Client: My target is PurS, a subunit of phosphoribosylformylglycinamidine synthase from a Bacillota bacterium, and my binder is an antibody Fv. How does the starting design sit on it?

Target: MKFQGKIKIKLRPSILDPHAHATMKVLQTQGYSNVESLLIGKFMEVVVEAPSLEEAENLIHLLCQEVLTNPIMEDYELEVREV

Starting design: VH: EVQLVESGGGLIQPGGSLRLSCAASGLTLGLNRISWVRQAPGKGLEWVSVIKLSGSTIYADSVKGRFTISRDNSKNTLYLQMNSLRAEDTAVYYCARLDLSRASWGQGTLVTVSS VL: DIQMTQSPSSLSASVGDRVTITCQASQDISKYLNWYQQKPGKAPKLLIYDATKLQTGVPSRFSGSGSGTDFTFTISSLQPEDIATYYCQQLLLYPYTFGQGTRLEIK

Structure prediction before any mutation:
């Protein structure tokens, strides 16, 4: 069976994001002073073959921990559905 | 239902070797990470080793160079080869899936290293 | 290695009491922390995962809170069957270290 994982990846709150910081400065110099915060993250979709939803979720969690994210710097949220 | 069953424990003299087995059912070793964890009598839990999905292996410093983790996916079985055993290796050895939401533990096998 | 410091090391309380156990990590481990219950002669049993999430089939009197470095495990109303040793474990980085355990007894 095939399953799709939708993965939202963002820096942990204690980590400064230079891209978000620079983008905020551009917004402020262009007059958008009412923008109070900006968070920039990654979105990934992965398709895996597994015998069940539970096994697919477990596999995609392992892929996130081992390969798809940097666990020191990043948190992720995962949603899995059959496709 | 997931079941993990350890075997191969026993009494051994210091410097000896033992091989532990962990037979898995209800899960596929190629899709899961299973760790070895040990507990000395009356003491706390100590993580020992894991084999990653990629096949790479990681060990606690206390066992590096002496213990080797391996798996046989065709038998759905995890192994721990323990060489150069010391008295401080005396413990109940568990195999465990430490997945955040799906943790499963075997019942353990006792290894006693004594003269 | 990430050190996990658990407090207290032992604890006595009465049935119905609120029990609190803390766990401190030597570095930021985000939410990657489990709480286990272990009864004598048995393997550990997962109670709380991701610091705050209750495992299926675990009574609601058990709870966890915290993130980063400071974590709390709570039993809201202690029951006789809760006599056990409790462990925290970080799951951010190998080795997946445990706290030293908290032995809980009932007066």
């Amino acid at each position: 069976m095939k399953f799709q994982g939708k993965i939202k990846i963002k820096l942990r709150p204690s980590i400064l994001d230079p891209h978000a910081h620079a983008t905020m400065k551009v917004l402020q110099t262009q007059g958008y002073s009412n923008v109070e915060s900006l968070l920039i993250g990654k979105f990934m979709e992965v398709v895996v073959e597994a015998p069940s939803l539970e096994e697919a979720e477990n596999l995609i969690h392992l892929l996130c921990q081992e390969v798809l994210t940097n666990p020191i710097m990043e948190d992720y949220e995962l949603e899995v559905r059959e496709v | 239902e997931v079941q993990l069953v350890e075997s191969g424990g026993g009494l051994i003299q210091p410097g000896g070797s033992l091989r532990l087995s962990c037979a898995a059912s209800g899960l596929t070793l190629g899709l899961n990470r299973i760790s070895w964890v040990r507990q000395a009598p009356g003491k706390g839990l100590e993580w020992v080793s894991v084999i990653k999905l990629s096949g790479s292996t990681i060990y606690a410093d206390s066992v590096k160079g002496r213990f080797t983790i391996s798996r046989d996916n065709s038998k759905n079985t995890l192994y721990l080869q323990m060489n150069s055993l010391r008295a401080e290796d005396t413990a109940v050895y568990y195999c465990a899936r430490l997945d955040l939401s799906r943790a499963s533990w075997g019942q353990g096998t006792l290894v006693t290293v004594s003269s | 290695d990430i050190q996990m410091t658990q407090s207290p090391s032992s604890l006595s309380a009465s049935v119905g009491d609120r029990v609190t156990i803390t766990c401190q990590a030597s570095q930021d481990i985000s939410k990657y922390l489990n709480w286990y219950q272990q009864k004598p002669g048995k393997a550990p049993k997962l109670l709380i995962y991701d610091a705050t999430k209750l495992q299926t089939g675990v009574p609601s009197r058990f709870s966890g809170s915290g993130s980063g470095t400071d974590f709390t495990f709570t039993i809201s109303s202690l029951q006789p069957e809760d006599i056990a040793t409790y462990y925290c474990q970080q799951l951010l980085l190998y080795p997946y270290t445990f706290g030293q355990g908290t032995r809980l007894e009932i007066k």

Consultant: Every structure and binding effect here is computed, and none is measured. Numbering runs sequentially along each chain. Binder residues are marked heavy or light, and unmarked residues are the target's.

The heavy chain covers an acidic, mostly helical surface. Heavy R33 lies against L62, hydrogen-bonds to Q65 and forms a salt bridge with E66, which heavy K52 and heavy L53 also touch. Heavy L31 rests on P51 and L59, heavy N32 hydrogen-bonds to E55 and N58, and heavy R102 pairs with E54. Light D28 pairs with R12, light S30 hydrogen-bonds to D75, and light L92 and light L93 cover the loop residues P71 and I72. This design is our first reference.

Client: What does heavy D99->V / heavy L100->T / light L92->S do?

Consultant: Predicted affinity is about the same, so the reference stays. In CDR-H3, heavy D99 only grazes N58 and heavy L100 only grazes Q65, while light L92 in CDR-L3 rests on P71. The variant has no reliable modelled placement, so contacts cannot explain the result.

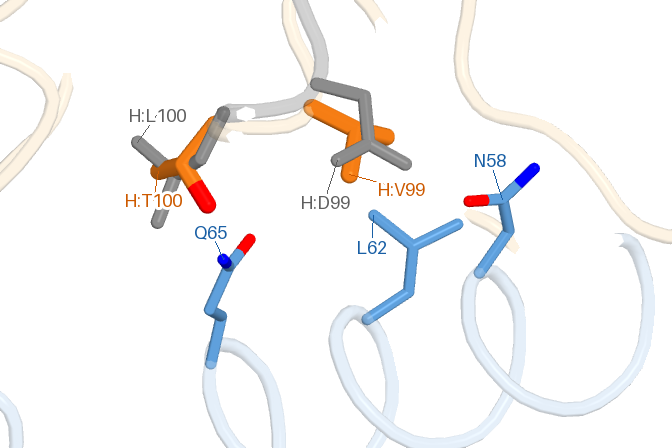
Heavy D99->V / heavy L100->T near N58, L62 and Q65, with old side chains gray, new ones orange and target residues blue. Only one of the repeated predictions is pictured each time, with dashes for its possible hydrogen bonds; the discussion ignores those that don't recur across predictions.

Client: And heavy R33->I / heavy S54->H / light Y32->L?

Consultant: This is predicted to weaken binding and is dropped. Heavy S54 in CDR-H2 and light Y32 in CDR-L1 make only marginal contact, whereas heavy R33 in CDR-H1 has a salt bridge to E66 that isoleucine cannot form. That is a plausible cause, but the changes come together and the new pose is uncertain.

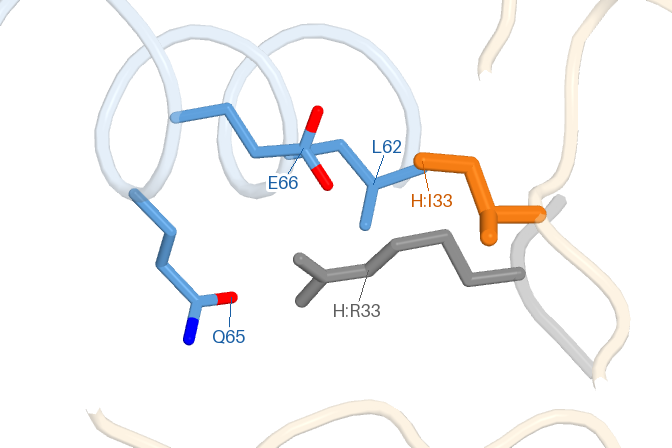
Heavy R33->I beside target L62, Q65 and E66.

Client: What about light S30->H alone?

Consultant: The predicted effect is neutral, and the reference stands. In CDR-L1, histidine trades serine's hydrogen bond with D75 for bonds to R12 and the backbone of P71 and I72. Elsewhere, heavy L31 loses its backbone bond to N58 and heavy R33 its packing against E66, so gains and losses may cancel.

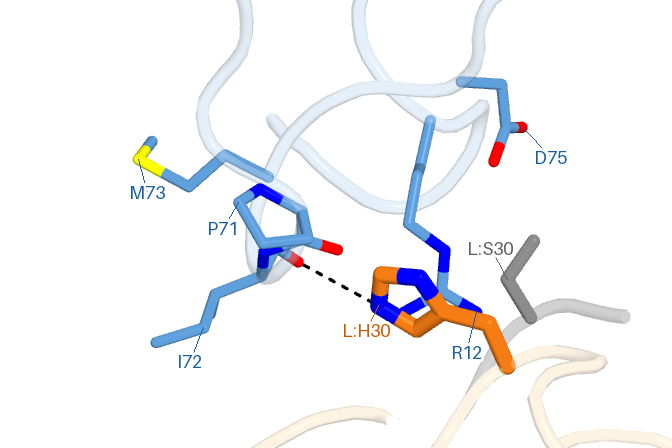
Light S30->H with target R12, P71, I72 and D75.

Client: Suppose it comes as part of heavy S101->P / light S30->H / light Y32->W?

Consultant: Predicted affinity is much higher, and this becomes the reference. Heavy S101 has no stable contact, but proline there rests against H61 and may stiffen CDR-H3. Light H30 hydrogen-bonds to both R12 and D75. Where tyrosine only skims E74, D75 and Y76, light W32 lies on P71 and bonds to its backbone, a role suited to a broad ring with an NH donor.

Light K31 also gains a salt bridge to D75, while heavy L31 shifts from N58 and L59 toward A50, and heavy N32 lets go of E55. Histidine alone is neutral, so the gain seems to need at least one of the other changes.

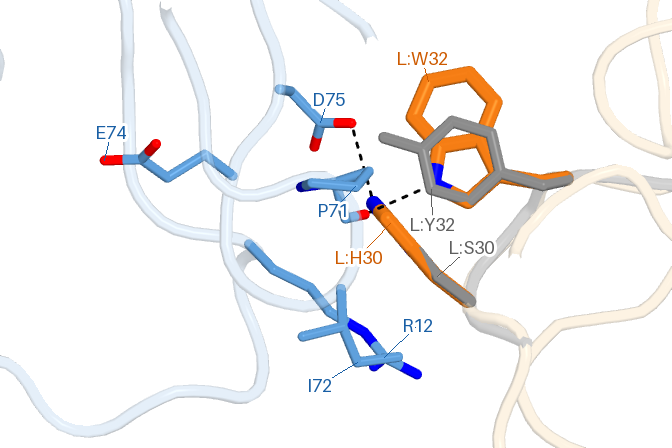
Light S30->H / light Y32->W near target R12, P71 and D75, with the old binder laid onto the new pose.

Client: How does heavy L53->K / light L92->F fare?

Consultant: It is computed to be strongly unfavorable and is not kept. Heavy L53 in CDR-H2 meets L62, and light L92 fits against P71 and I72. Lysine brings charge to a nonpolar contact and phenylalanine may crowd the target loop, but without a dependable pose both ideas remain guesses.

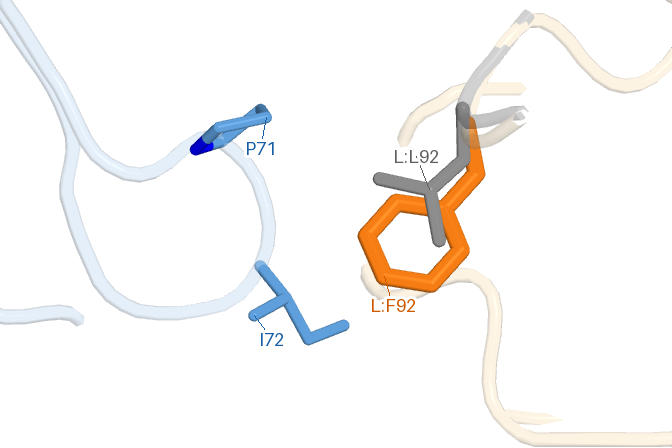
Light L92->F by target P71 and I72, with the variant laid onto the earlier design's pose.

Client: And heavy L53->V / heavy L100->T?

Consultant: That is predicted to strengthen binding, and both changes enter the reference. The shorter valine only brushes L62, where leucine sits snugly. Threonine keeps a faint contact with H61 and gives up the one with Q65. These lighter contacts do not explain the gain, and neither change is isolated.

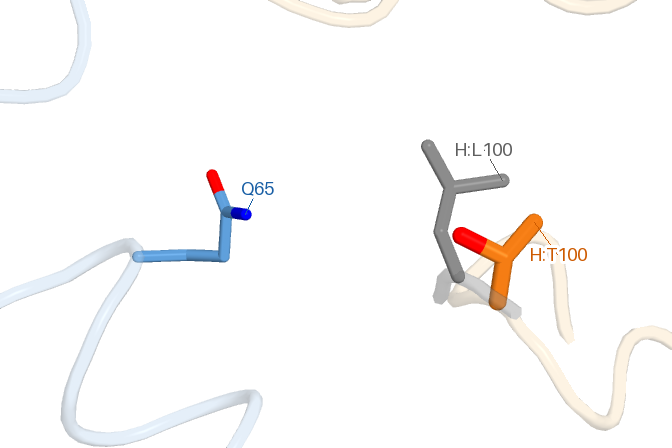
Heavy L100->T beside target Q65.

Client: What happens with heavy R33->K?

Consultant: Predicted affinity is essentially unchanged, so arginine stays. Lysine keeps both the packing against L62 and E66 and the salt bridge to E66, and light Y94 gains a hydrogen bond to E66. Either long, positive side chain seems to serve.

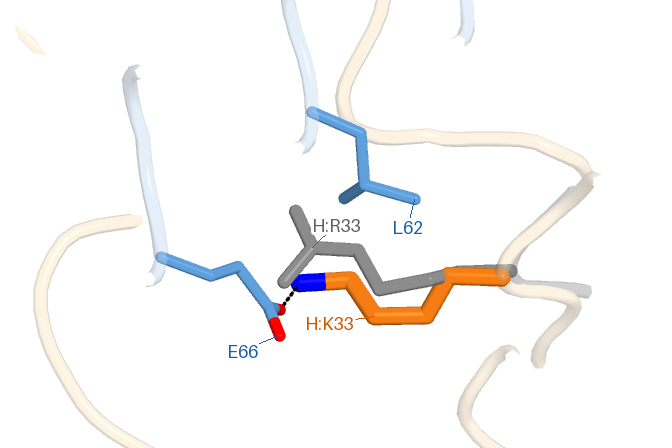
Heavy R33->K with target L62 and E66.

Client: And heavy V53->F?

Consultant: The predicted effect is negative, so valine remains. Phenylalanine exchanges a faint touch on L62 for packing against L59, and heavy R33 gains a hydrogen bond to Q65. Those contacts do not account for the loss, though the ring may be too bulky to sit comfortably against the helix.

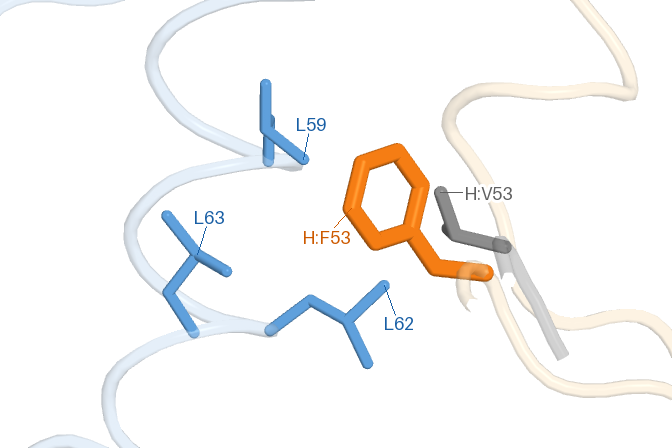
Heavy V53->F near target L59, L62 and L63.

Client: What about heavy R33->N / light D28->Q / light H30->V?

Consultant: Predicted affinity is far lower, and the reference holds. Heavy N33 offers E66 a hydrogen bond in place of a salt bridge. In CDR-L1, light Q28 loses the charge pairing with R12, and light V30 still touches R12 and I72 but cannot make histidine's hydrogen bonds to R12 and D75. Heavy R102 also loses contacts with E54, E57 and N58, although heavy K52 gains a salt bridge to E66. Removing so much polar pairing at once probably explains the drop.

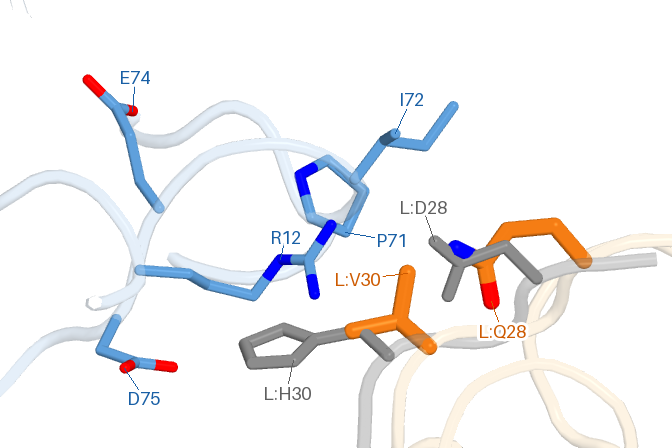
Light H30->V / light D28->Q near target R12, I72 and D75.

Client: What does heavy R33->A do by itself?

Consultant: It is predicted to weaken binding and is set aside. Alanine still touches L62 but loses both the packing and the salt bridge with E66, which suggests that reaching this glutamate matters.

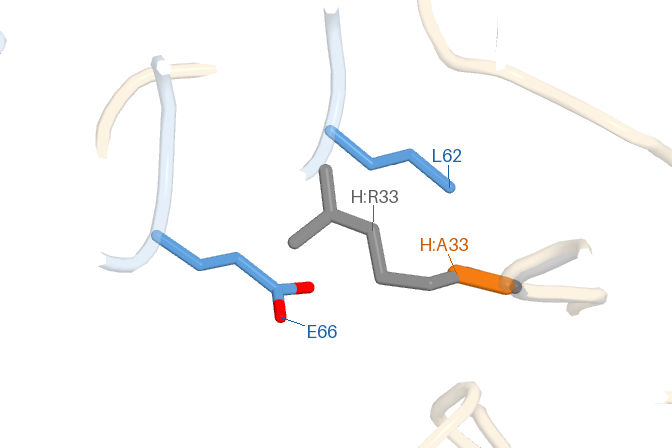
Heavy R33->A with target L62 and E66.

Client: And heavy D99->E / light D28->E?

Consultant: The predicted effect is strongly negative, so both aspartates stay. Heavy E99 lies against L62, which aspartate hardly reaches. Light E28 keeps the contacts with R12 and I72, and heavy R33 gains a bond to Q65. Nothing in these contacts explains the loss, but preserving charge evidently does not guarantee a harmless change.

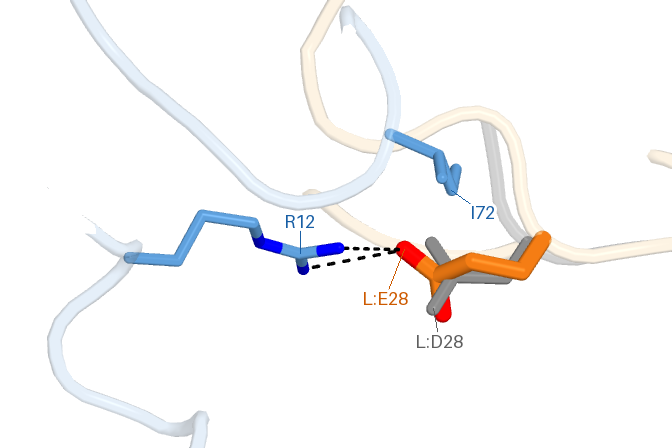
Light D28->E beside target R12 and I72.

Client: How about heavy D99->Y / heavy R102->V?

Consultant: This is computed to be roughly neutral and is not carried forward. Valine gives up arginine's salt bridge to E57, hydrogen bond to N58 and packing against E54. Tyrosine, however, settles onto N58 and L62, and heavy T100 engages Q65. New packing in CDR-H3 may offset the lost polar contacts.

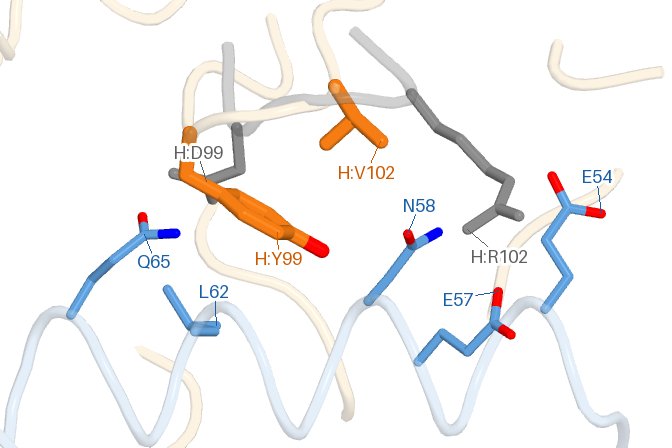
Heavy R102->V / heavy D99->Y with target E54, E57, N58, L62 and Q65.

Client: What does light Y96->F do?

Consultant: It is computed to be favorable and joins the reference. Neither ring at this CDR-L3 position makes lasting contact with the target, but heavy K52 gains a salt bridge to E66. Removing the hydroxyl may act indirectly, perhaps by adjusting how the binder's loops sit together.

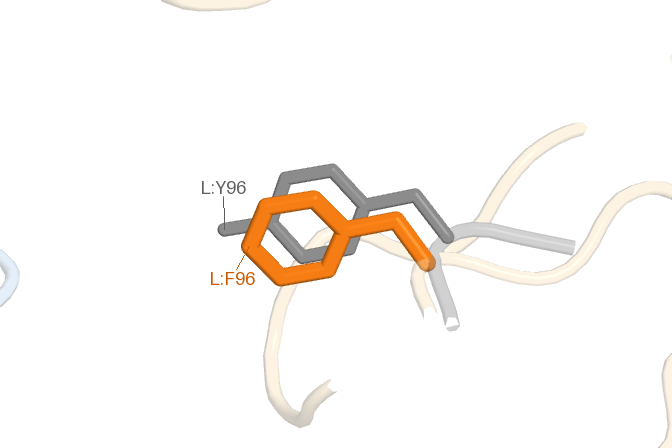
Light Y96->F, with no target residue near enough to draw.

Client: And heavy T28->W?

Consultant: Predicted affinity stays level, and threonine is retained. Its hydrogen bonds from CDR-H1 to E55 give way to tryptophan packing against P51. Heavy R97 picks up E55 and N58, and the heavy D99 backbone bonds to N58, while heavy L31 leaves A50 and heavy R102 leaves N58. It looks like an even trade.

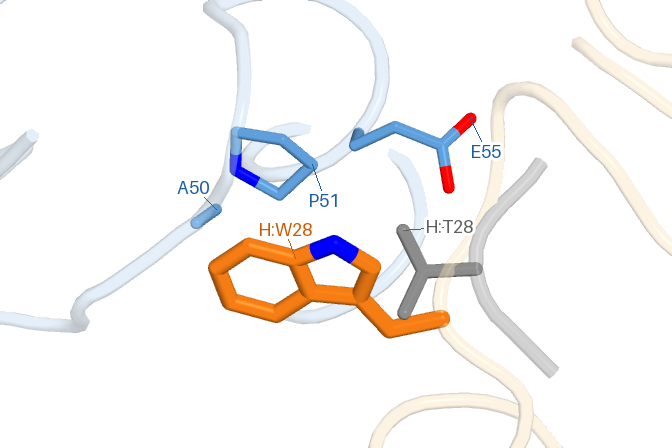
Heavy T28->W near target A50, P51 and E55.

Client: What about light W32->S?

Consultant: Predicted affinity is lower, so tryptophan stays. Serine scarcely reaches P71, losing the ring's packing against Q65 and P71 and its bond to the P71 backbone. The salt bridges from heavy K52 to E66 and light K31 to D75 also go, so the ring may steady the wider interface.

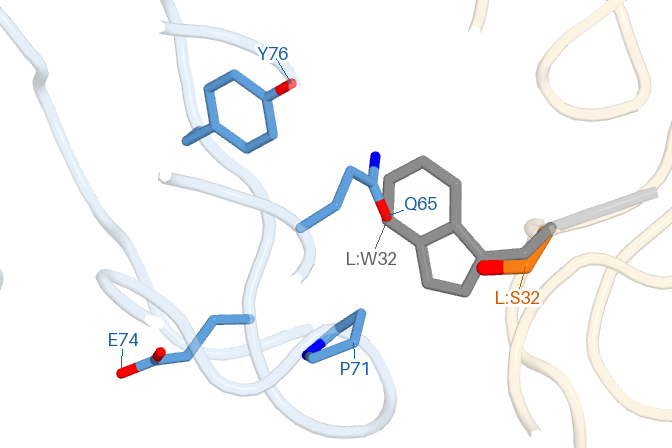
Light W32->S with target Q65, P71, E74 and Y76.

Client: And heavy D99->L / heavy P101->A / light W32->Y?

Consultant: The combination is computed to be unfavorable, leaving the reference in place. Leucine adds packing against N58 and L62, while alanine loses proline's slight touch on H61. Tyrosine still covers P71 but lacks the backbone bond and the Q65 contact. Light H30 also trades its R12 bond and I72 packing for a bond to the P71 backbone, and heavy R33 loses packing against E66. Losing tryptophan may contribute, as the serine variant suggests, but its share is unknown.

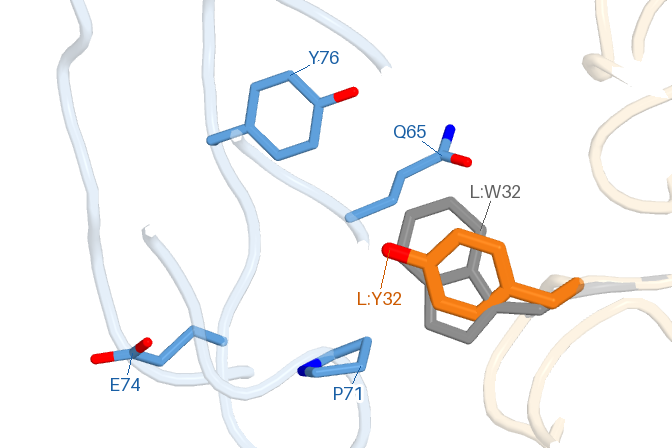
Light W32->Y with target Q65, P71, E74 and Y76.

Client: How does heavy R33->Q compare?

Consultant: It is predicted to weaken binding, so arginine remains. Glutamine touches L62 and hydrogen-bonds to E66, and heavy P101 gains packing against H61, but the salt bridge is gone. With lysine tolerated and alanine unfavorable, positive charge appears to be what counts here.

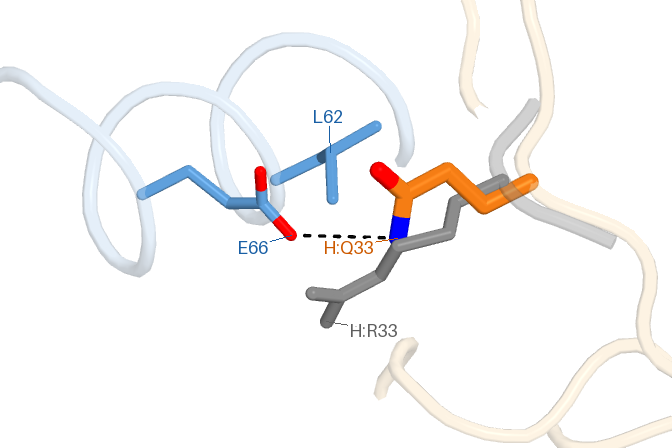
Heavy R33->Q with target L62 and E66.

Client: Which design comes out best overall?

Consultant: The one carrying heavy L53->V / heavy L100->T / heavy S101->P / light S30->H / light Y32->W / light Y96->F. Its predicted affinity is much higher than the starting design's, and its interface is modelled with confidence.

Final design: VH: EVQLVESGGGLIQPGGSLRLSCAASGLTLGLNRISWVRQAPGKGLEWVSVIKVSGSTIYADSVKGRFTISRDNSKNTLYLQMNSLRAEDTAVYYCARLDTPRASWGQGTLVTVSS VL: DIQMTQSPSSLSASVGDRVTITCQASQDIHKWLNWYQQKPGKAPKLLIYDATKLQTGVPSRFSGSGSGTDFTFTISSLQPEDIATYYCQQLLLYPFTFGQGTRLEIK

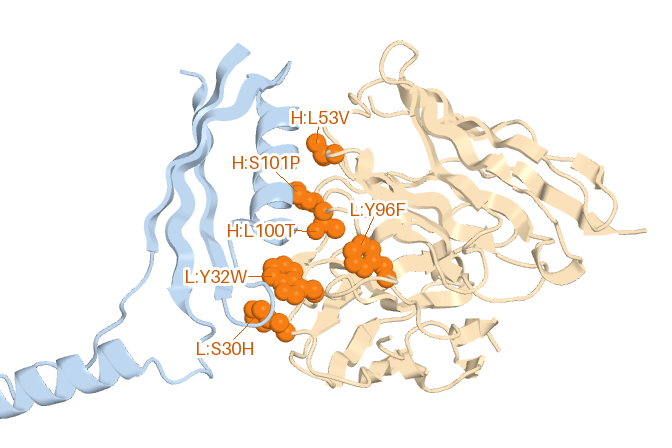
The whole final complex, with the target pale blue, the binder pale orange and side chains that differ from the start as orange spheres.

Client: So what does this target want from a binder?

Consultant: On the acidic helix, the predictions favor a long, positive side chain at heavy 33, lying across L62 and pairing with E66, supported by heavy K52. Heavy R102 pairs with E54 and E57, and heavy T28 bonds to E55, though both seem replaceable when other contacts compensate.

Around the P71 loop, they favor tryptophan at light 32 for packing and a backbone hydrogen bond. The favored design also has light D28 facing R12, light H30 linking R12 and D75, light K31 pairing with D75, and light L92 covering P71 and I72, though their separate contributions are less certain. It keeps compact side chains at heavy 53, 100 and 101, and phenylalanine at light 96, away from direct contact.

The predictions argue against a neutral residue at heavy 33, a small one at light 32 and a bulky ring at heavy 53. They also disfavor lengthening heavy D99 and light D28 together, or combining lysine at heavy 53 with phenylalanine at light 92.